# Changing an antibody Fv against a Nitrincola STAS domain

The target was a STAS domain-containing protein from Nitrincola: MSKAEAGIQVIPVAGDLLFSTVVEKRAALLSQIKQFQGPCQLDFSAVGRVDSSALSLWFCCERLALAKGIELTAINTPEDLLAIARLVGVEENLH

The starting Fv, with its heavy chain (HC) and light chain (LC) each numbered sequentially: VH: EVQLVESGGGLVQPGGSLRLSCAASEFTFSSFSMSWVRQAPGKGLEWVSVINTSGRTFYADSVKGRFTISRDNSKNTLYLQMNSLRAEDTGVYYCARDFHGVLNYWGQGTLVTVSS VL: DIQMTQSPSSLSASVGDRVTITCQASQDIWDDLNWYQQKPGKAPKLLIFDVSELHTGVPSRFSASGSGTDFTFTISSLQPEDIATYYCHQSYSLPTTFGQGTRLEIK

Predicted structure:
């Protein structure tokens, strides 16, 4: 059964997640999460380079999801993002 | 809903010690960072310390080396060990549930008075 | 450390008035700005996080906006139960810091 058939919204994240690019991507992701009122997955398979702002992006999405009662998960998380999350002790959140 | 209840405050002389506790319920305690925030009488809010889900700790410079934050996830309890207390540590101490820096639920606070 | 400066420090307004409080950060904090309400004798309570997102159960008369260093908090129609001190808070970097507070009273 596909994720969409089970009522799960898969939201693609693409391109570089860097200090210079994350603000626009954040606004778009938050809007998509708000519009879909069931479980969401962020799909990172098409993400390129990341820096620590990628983790900040993830945290913003998580705070919104918590406030709205939406289940949010990450799939295909880049190893570089997992490494950054590991440094601050939040790697488990990115699964 | 989310409940946080602080205890352990009281009157102590300068140089003394106190241990504060915060009993948490109605949420998965181990999934959130936890912070202490204090408020001197008639004054504003001052962040004191945070412990994250992996057990890493961070402190305000004013308390570093004197205060120790800890948690026991099996007891759903947050702690603040306060040593070498000073008059300027006087205030109400709140525990707060911390989700990536946002303090989304707060306890009622416990009063600490440091006075000779 | 990032200093947060609120204006005004206090104000009086009538029930039904539009109330505006501003908060300025000493450096760019992006959208990591939150607002708390503290009623007399009570603990603080989160109202708004990430600049403009209402926390669960917060009435829609509360709103906020801004980015970077300049942020604004608004009560569209003041109610008697809104008497409190309001704090802005940056969660961009440790130590996280609060504004000095704005005390709101009824005329």
């Amino acid at each position: 059964m596909s994720k969409a058939e089970a009522g799960i919204q898969v939201i693609p994240v693409a391109g570089d997640l860097l200090f210079s690019t994350v603000v626009e991507k954040r606004a778009a992701l938050l809007s998509q999460i708000k519009q879909f009122q069931g479980p969401c997955q962020l799909d990172f398979s098409a993400v390129g380079r990341v820096d620590s702002s990628a983790l900040s992006l993830w945290f913003c999405c998580e705070r919104l999801a918590l406030a709205k009662g939406i289940e949010l998960t990450a799939i295909n998380t880049p190893e570089d993002l997992l490494a950054i999350a590991r440094l601050v002790g939040v790697e488990e959140n990115l699964h | 809903e989310v409940q946080l209840v602080e205890s352990g405050g009281g009157l102590v002389q300068p140089g003394g010690s106190l241990r504060l506790s915060c009993a948490a319920s109605e949420f998965t305690f181990s999934s959130f960072s936890m912070s202490w925030v204090r408020q001197a009488p008639g004054k504003g809010l001052e962040w004191v310390s945070v412990i994250n889900t992996s057990g890493r700790t961070f402190y305000a410079d004013s308390v570093k080396g004197r205060f120790t934050i800890s948690r026991d996830n099996s007891k759903n309890t947050l702690y603040l060990q306060m040593n070498s207390l000073r008059a300027e540590d006087t205030g109400v101490y709140y525990c707060a549930r911390d989700f990536h820096g946002v303090l989304n639920y707060w306890g009622q606070g416990t009063l600490v008075t440091v006075s000779s | 450390d990032i200093q947060m400066t609120q204006s005004p420090s206090s104000l009086s307004a009538s029930v039904g008035d539009r109330v505006t409080i501003t908060c300025q950060a000493s450096q760019d904090i992006w959208d990591d700005l939150n607002w708390y309400q503290q009623k007399p004798g009570k603990a603080p309570k989160l109202l708004i996080f990430d600049v403009s997102e209402l926390h669960t159960g917060v009435p829609s008369r509360f709103s906020a906006s801004g980015s970077g260093t300049d942020f604004t908090f608004t009560i569209s129609s003041l109610q008697p139960e809104d008497i409190a001190t309001y704090y802005c808070h940056q969660s961009y970097s440790l130590p996280t810091t609060f504004g000095q507070g704005t005390r709101l009273e009824i005329k």

Nothing here was measured: every structure and every effect on binding is a computational prediction.

## 1. HC R56K

HC R56, in CDR-H2, hydrogen-bonded to the backbone of target L87 and rested against target V88. Lysine was predicted to leave binding about the same, so the starting design remained the current lead. The V88 contact went but the hydrogen bond stayed, suggesting that either basic side chain could serve as the donor.

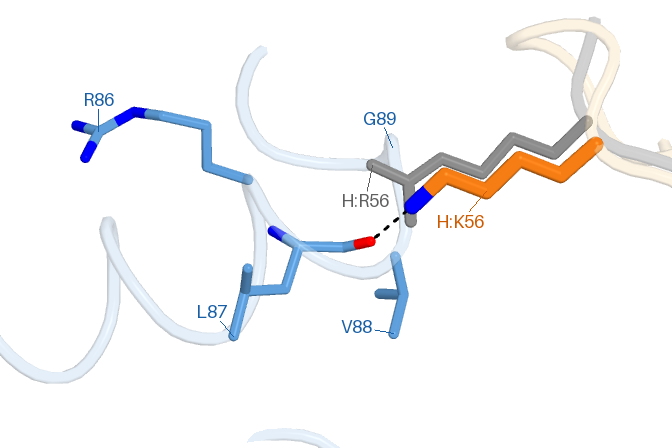
HC R56K near target L87 and V88, with the old side chain in gray, the new one in orange and target residues in blue. Each close-up shows one of several predicted models, with close polar atoms joined by dashes; some don't hold up in repeat predictions, and the text doesn't count them.

## 2. HC R97K + HC H100F

Both positions lie in CDR-H3. HC R97 only grazed target L66, whereas HC H100 lay against target F59, E62 and R63, hydrogen-bonding to E62 and, through its own backbone, to R63. The pair was predicted to impair binding severely. No reliable pose emerged. Phenylalanine lacks histidine's hydrogen-bonding nitrogens, a plausible cause, though R97K may have contributed.

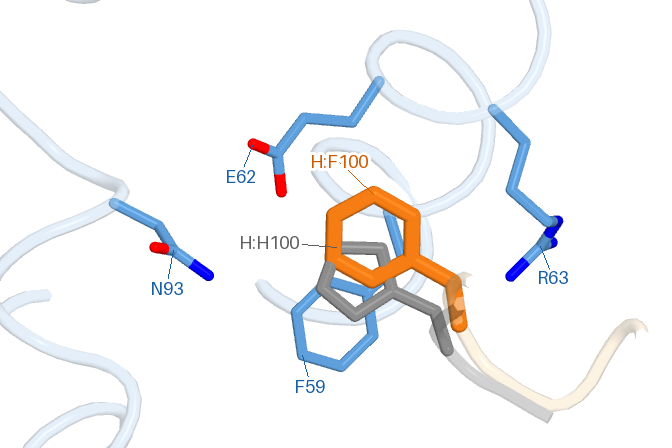
HC H100F laid onto the current lead's pose, near target F59, E62 and R63.

## 3. HC H100F + LC F49W

The same histidine change was joined by one at LC F49, a framework residue lying against target R63, L64 and A67. This mutant was also predicted to impair binding greatly, and it could not be placed with confidence. The recurrence cast suspicion on H100F, but the bulkier tryptophan could not be cleared.

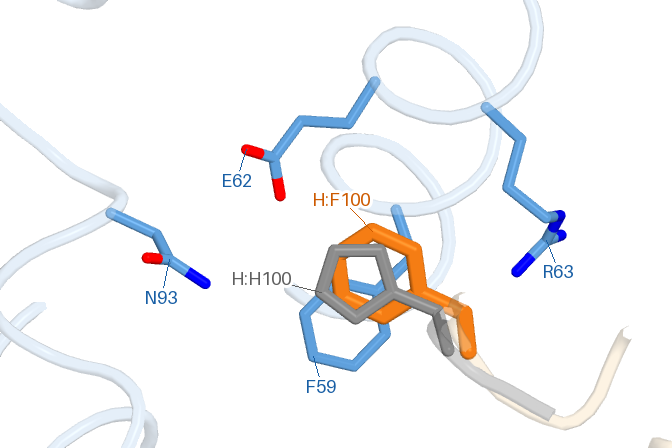
HC H100F superimposed on the current lead's pose, with target F59, E62, R63 and N93.

## 4. HC H100E + LC W30Y

Here HC H100, the partner of target E62, changed along with LC W30, which covered target F19 and V23 from CDR-L1. The prediction was a large impairment of binding, with no dependable complex. A glutamate beside E62 could be repelled by it; the tyrosine's share was unknown.

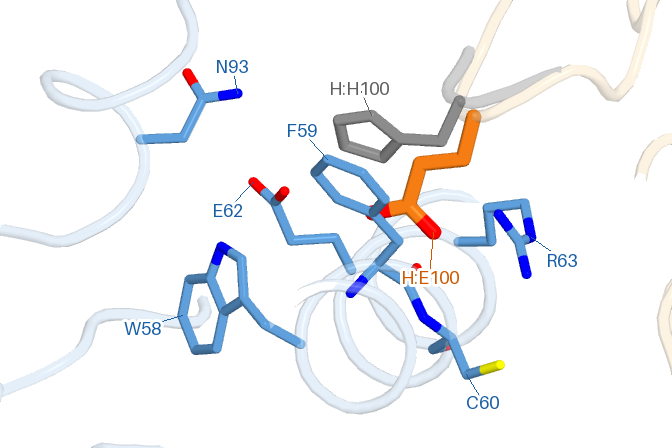
HC H100E overlaid on the current lead's pose, near target F59, E62 and R63.

## 5. HC H100Y

This mutant changed only the histidine facing target F59, E62 and R63. Tyrosine was predicted to impair binding sharply, and the pose again became uncertain. An aromatic ring with a hydrogen-bond donor was apparently not enough, perhaps because the hydroxyl reaches much farther out than histidine's nitrogens.

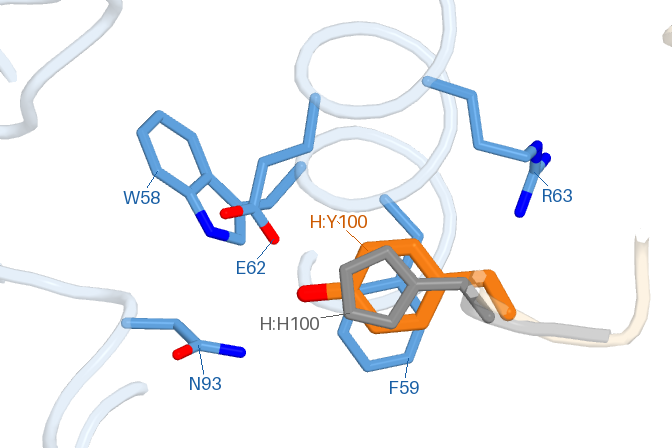
HC H100Y laid onto the current lead's pose, beside target F59, E62 and R63.

## 6. HC R56K + LC D32E

The change at HC R56, next to target L87 and V88, was paired with one at LC D32, a CDR-L1 residue that just brushed target R63. Together they were predicted to improve binding, and the mutant became the current lead.

HC K56 kept the L87 hydrogen bond and touched target V88 and G89. LC E32 lightly contacted target S56 and R63, while LC F49 lost target L64. Since R56K alone had been neutral, the longer acid near R63 may have helped, by itself or in combination.

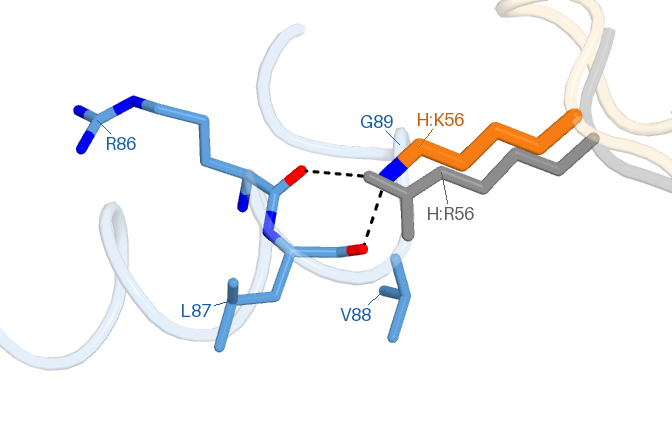
HC R56K with target R86, L87, V88 and G89.

## 7. HC F32R + LC D50E

HC F32, in CDR-H1, sat against target L66, and LC D50, in CDR-L2, formed a salt bridge with target R63. Changing both was predicted to impair binding badly. With no trustworthy pose, the cause stayed open: arginine is a poor match for a leucine, and a longer acid might have strained the salt bridge.

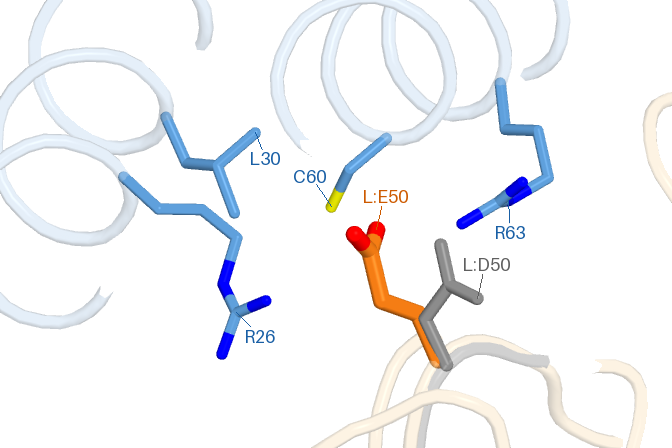
LC D50E superimposed on the current lead's pose, near target R26, C60 and R63.

## 8. HC K56V + LC D50Q

These changes replaced HC K56, the donor to the backbone of target L87, and LC D50, the charge partner of target R63. A large impairment of binding was predicted.

HC V56 made no lasting contact, and HC S54 lost target G89. LC Q50 hydrogen-bonded to R63 and the backbone of target C60, but cannot form a salt bridge. LC E32 picked one up with R63, which apparently did not compensate. Either change could have been responsible.

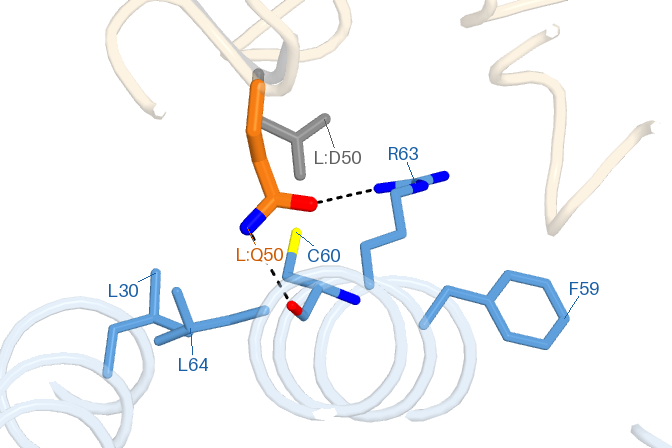
LC D50Q among target F59, C60, R63 and L64.

## 9. LC D31W

LC D31, in CDR-L1, made a salt bridge with target R26. Tryptophan was predicted to improve binding, making this mutant the current lead.

The new ring spread over target V22, V23, R26, S56, L57 and C60, a largely nonpolar helical patch. Nearby, LC E32 gained a salt bridge to target R63, LC F49 regained target L64, and the backbone of LC D50 hydrogen-bonded to R26. Burying this patch was probably worth more than the lost charge pair.

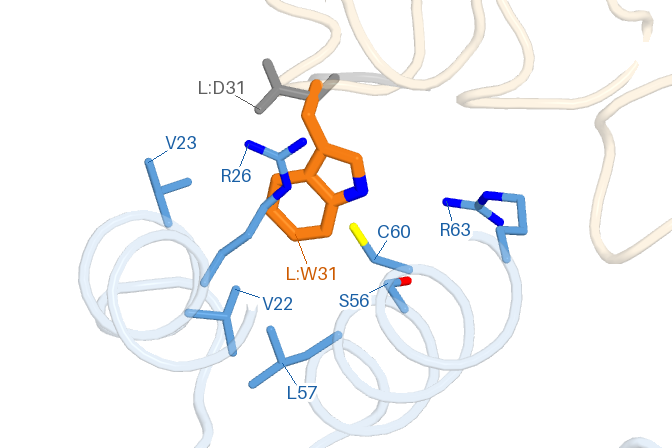
LC D31W with target V22, V23, R26, S56, L57 and C60.

## 10. HC N104F + LC F49M

HC N104, in CDR-H3, skimmed target L66, while LC F49 lay along target R63, L64 and A67. This combination was predicted to impair binding and was dropped. Yet LC M49 kept the same partners, HC F104 reached R63 and L66, and LC D50 added target C60. The contacts did not explain the result.

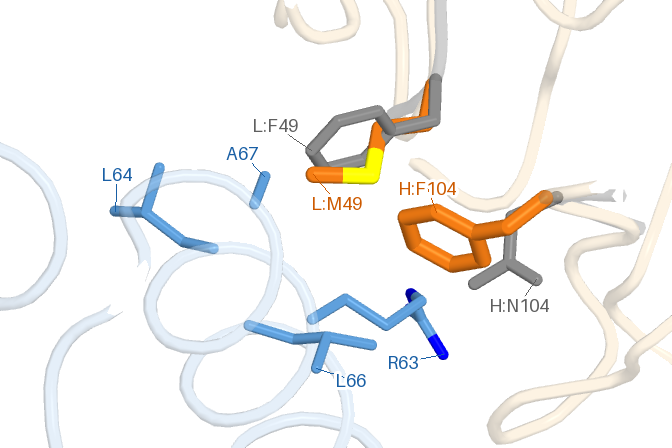
LC F49M + HC N104F around target R63, L64, L66 and A67.

## 11. HC S54G

HC S54, in CDR-H2, touched G89 in a target loop. With glycine, predicted binding was essentially unchanged, and the current lead stood. HC G54 formed a backbone-to-backbone hydrogen bond with G89, while LC D50 lost its bond to target R26, possibly an even trade.

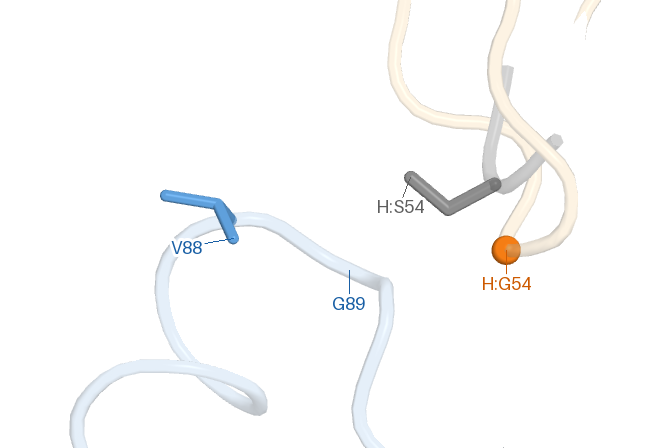
HC S54G beside target V88 and G89.

## 12. HC S33G

HC S33, in CDR-H1, had no persistent contact with the target. Removing its side chain was predicted to improve binding, and the mutant took over as the current lead. Glycine made no contact either, but HC S54 gained a hydrogen bond to the backbone of target G89. The extra room or flexibility may have let CDR-H2 settle closer.

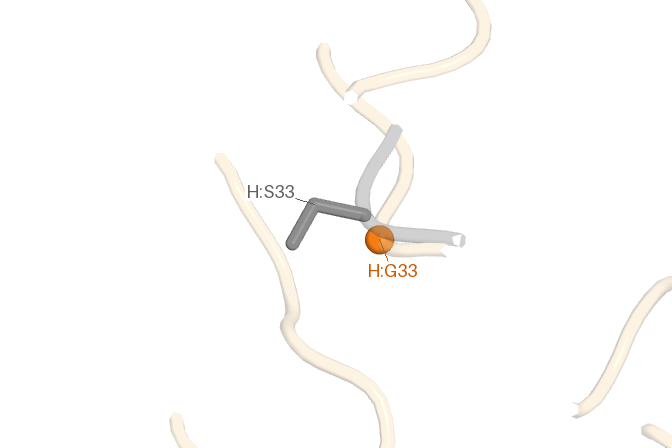
HC S33G, with no target residue close enough to draw.

## 13. LC H55Q

LC H55, in CDR-L2, did not consistently reach the target. Glutamine was predicted to make little difference to binding and was not kept. It too stayed out of contact, which probably explains the tie.

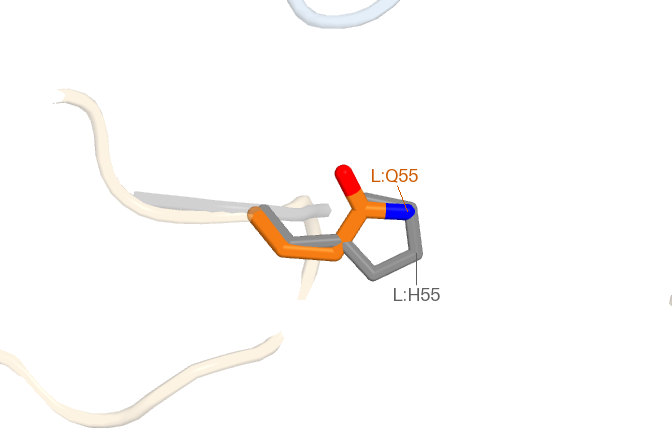
LC H55Q, with no target residue near enough to show.

## 14. LC W31R + LC D50Y

LC W31 covered the patch around target V22 and L57, and LC D50 engaged target R26 and R63. Replacing both was predicted to impair binding heavily, leaving no credible pose. Adding a positive charge and removing a negative one beside these arginines was likely unfavorable, as was uncovering the patch, though the effects could not be separated.

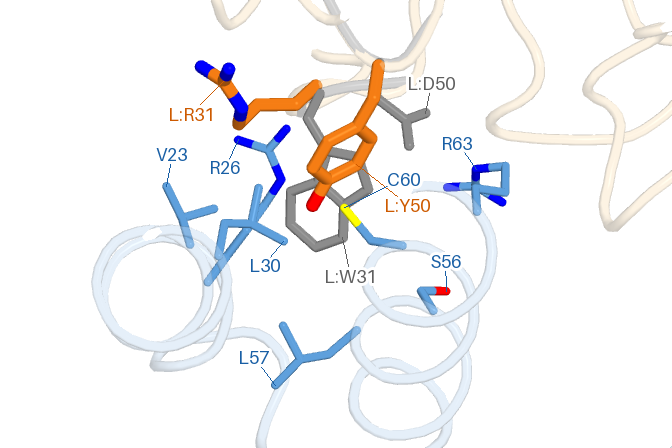
LC W31R + LC D50Y overlaid on the current lead's pose, near target V23, R26, C60 and R63.

## 15. HC H100S

In the current lead, HC H100 touched target F59 and hydrogen-bonded to target E62, N93 and, by its backbone, R63. Serine was predicted to impair binding drastically, and no pose was convincing. Taken with the tyrosine result, this suggested that the site needs histidine's particular mix of size, flatness and donor placement.

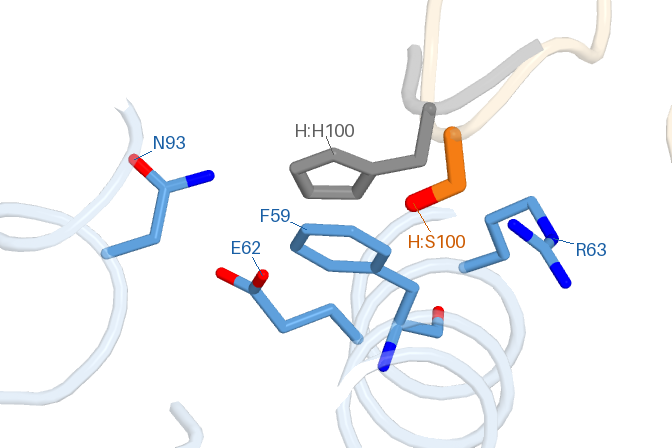
HC H100S laid onto the current lead's pose, with target F59, E62, R63 and N93.

## 16. HC S54G + LC D50E

HC S54 now hydrogen-bonded to the backbone of target G89, and LC D50 still paired with target R63. The double change was predicted to impair binding, so neither was kept.

HC G54 bonded to G89 through its backbone, and LC E50 bridged both target R26 and R63. However, LC W31 lost target L57 and LC F49 lost target L64. The longer acid may have nudged these rings aside. S54G had been neutral alone, although that was before HC S33G.

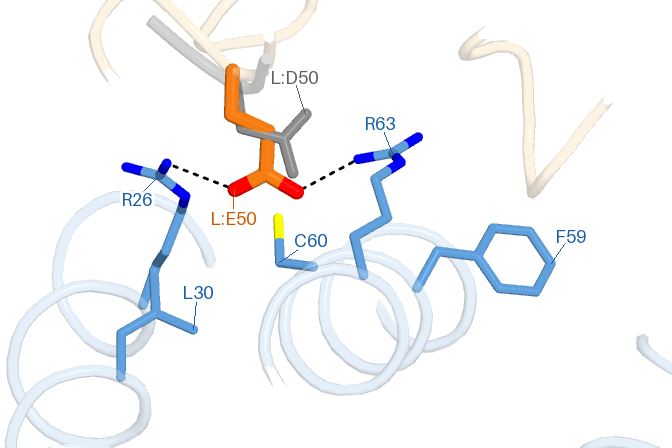
LC D50E with target R26, C60 and R63.

## 17. LC W30F + LC H55W

LC W30 contacted target F19, V22, V23 and S53, whereas LC H55 had no steady partner. These changes were predicted to improve binding, and both entered the current lead.

LC F30 retained only F19 and V23, and LC E32 lost its salt bridge, but LC W55 reached target L66 and A67. A large ring finding nonpolar surface that histidine and glutamine had missed is an attractive explanation, though neither change was tested alone.

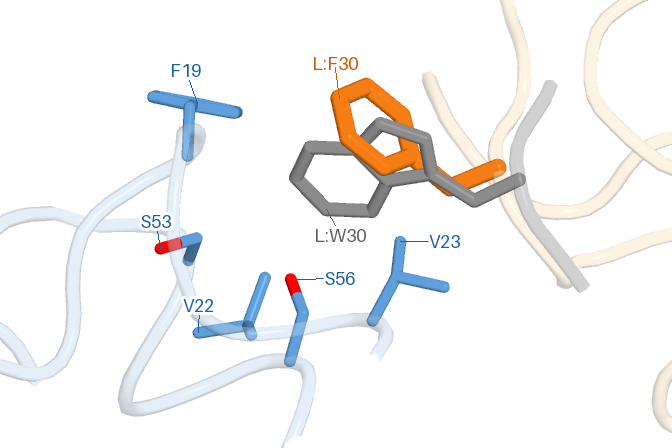
LC W30F near target F19, V22, V23 and S53.

## 18. HC G33A + LC W31D

HC G33 made no direct contact, while LC W31 spanned the patch from target V22 to C60. This pair was predicted to impair binding, and the current lead held.

HC A33 stayed off the target. LC D31 restored the salt bridge to target R26 but left the rest of the patch, and LC F30 lost target V23. That agreed with the earlier gain from tryptophan, although the alanine may also have cost something.

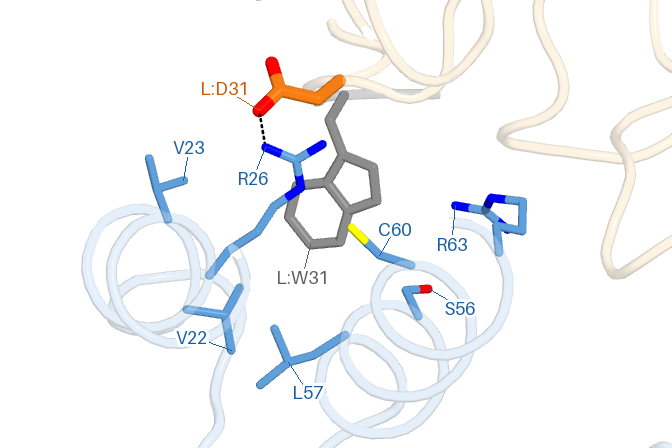
LC W31D with target V22, V23, R26, L57 and C60.

## The overall best design

Mutant 17 finished best, carrying HC S33G + HC R56K + LC W30F + LC D31W + LC D32E + LC H55W. It was predicted to improve binding greatly over the start, with a confidently modelled interface.

Its sequence: VH: EVQLVESGGGLVQPGGSLRLSCAASEFTFSSFGMSWVRQAPGKGLEWVSVINTSGKTFYADSVKGRFTISRDNSKNTLYLQMNSLRAEDTGVYYCARDFHGVLNYWGQGTLVTVSS VL: DIQMTQSPSSLSASVGDRVTITCQASQDIFWELNWYQQKPGKAPKLLIFDVSELWTGVPSRFSASGSGTDFTFTISSLQPEDIATYYCHQSYSLPTTFGQGTRLEIK

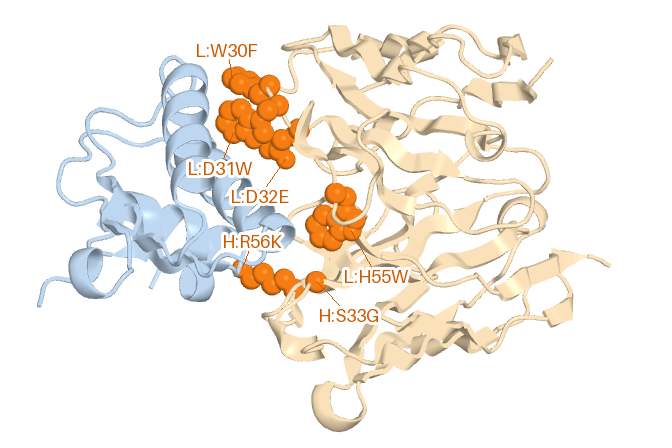
The final complex, with the target in pale blue, the binder in pale orange and side chains that differ from the start as orange spheres.

## What this target wants

The predictions favored a binder centered on the target helix running from F59 to A67. Histidine at HC 100 faced target E62 and N93, and every mutant replacing it fared far worse. Target R63 was best served by a short acid at LC 50, although changes there never came alone. HC F32, F99 and V102 and LC F49 supplied nonpolar contact along this helix, joined by tryptophan at LC 55.

On one flank, the predictions preferred tryptophan at LC 31 to a salt bridge with target R26, with an aromatic at LC 30 over target F19 and V23. On the other, they favored lysine or arginine at HC 56 reaching the backbone of target L87, and glycine at noncontacting HC 33.

They argued against replacing HC H100, stripping the donor from HC 56, removing negative charge at LC 50, or putting charged residues on the target's nonpolar patches. Extra contacts or salt bridges did not by themselves guarantee better predicted binding.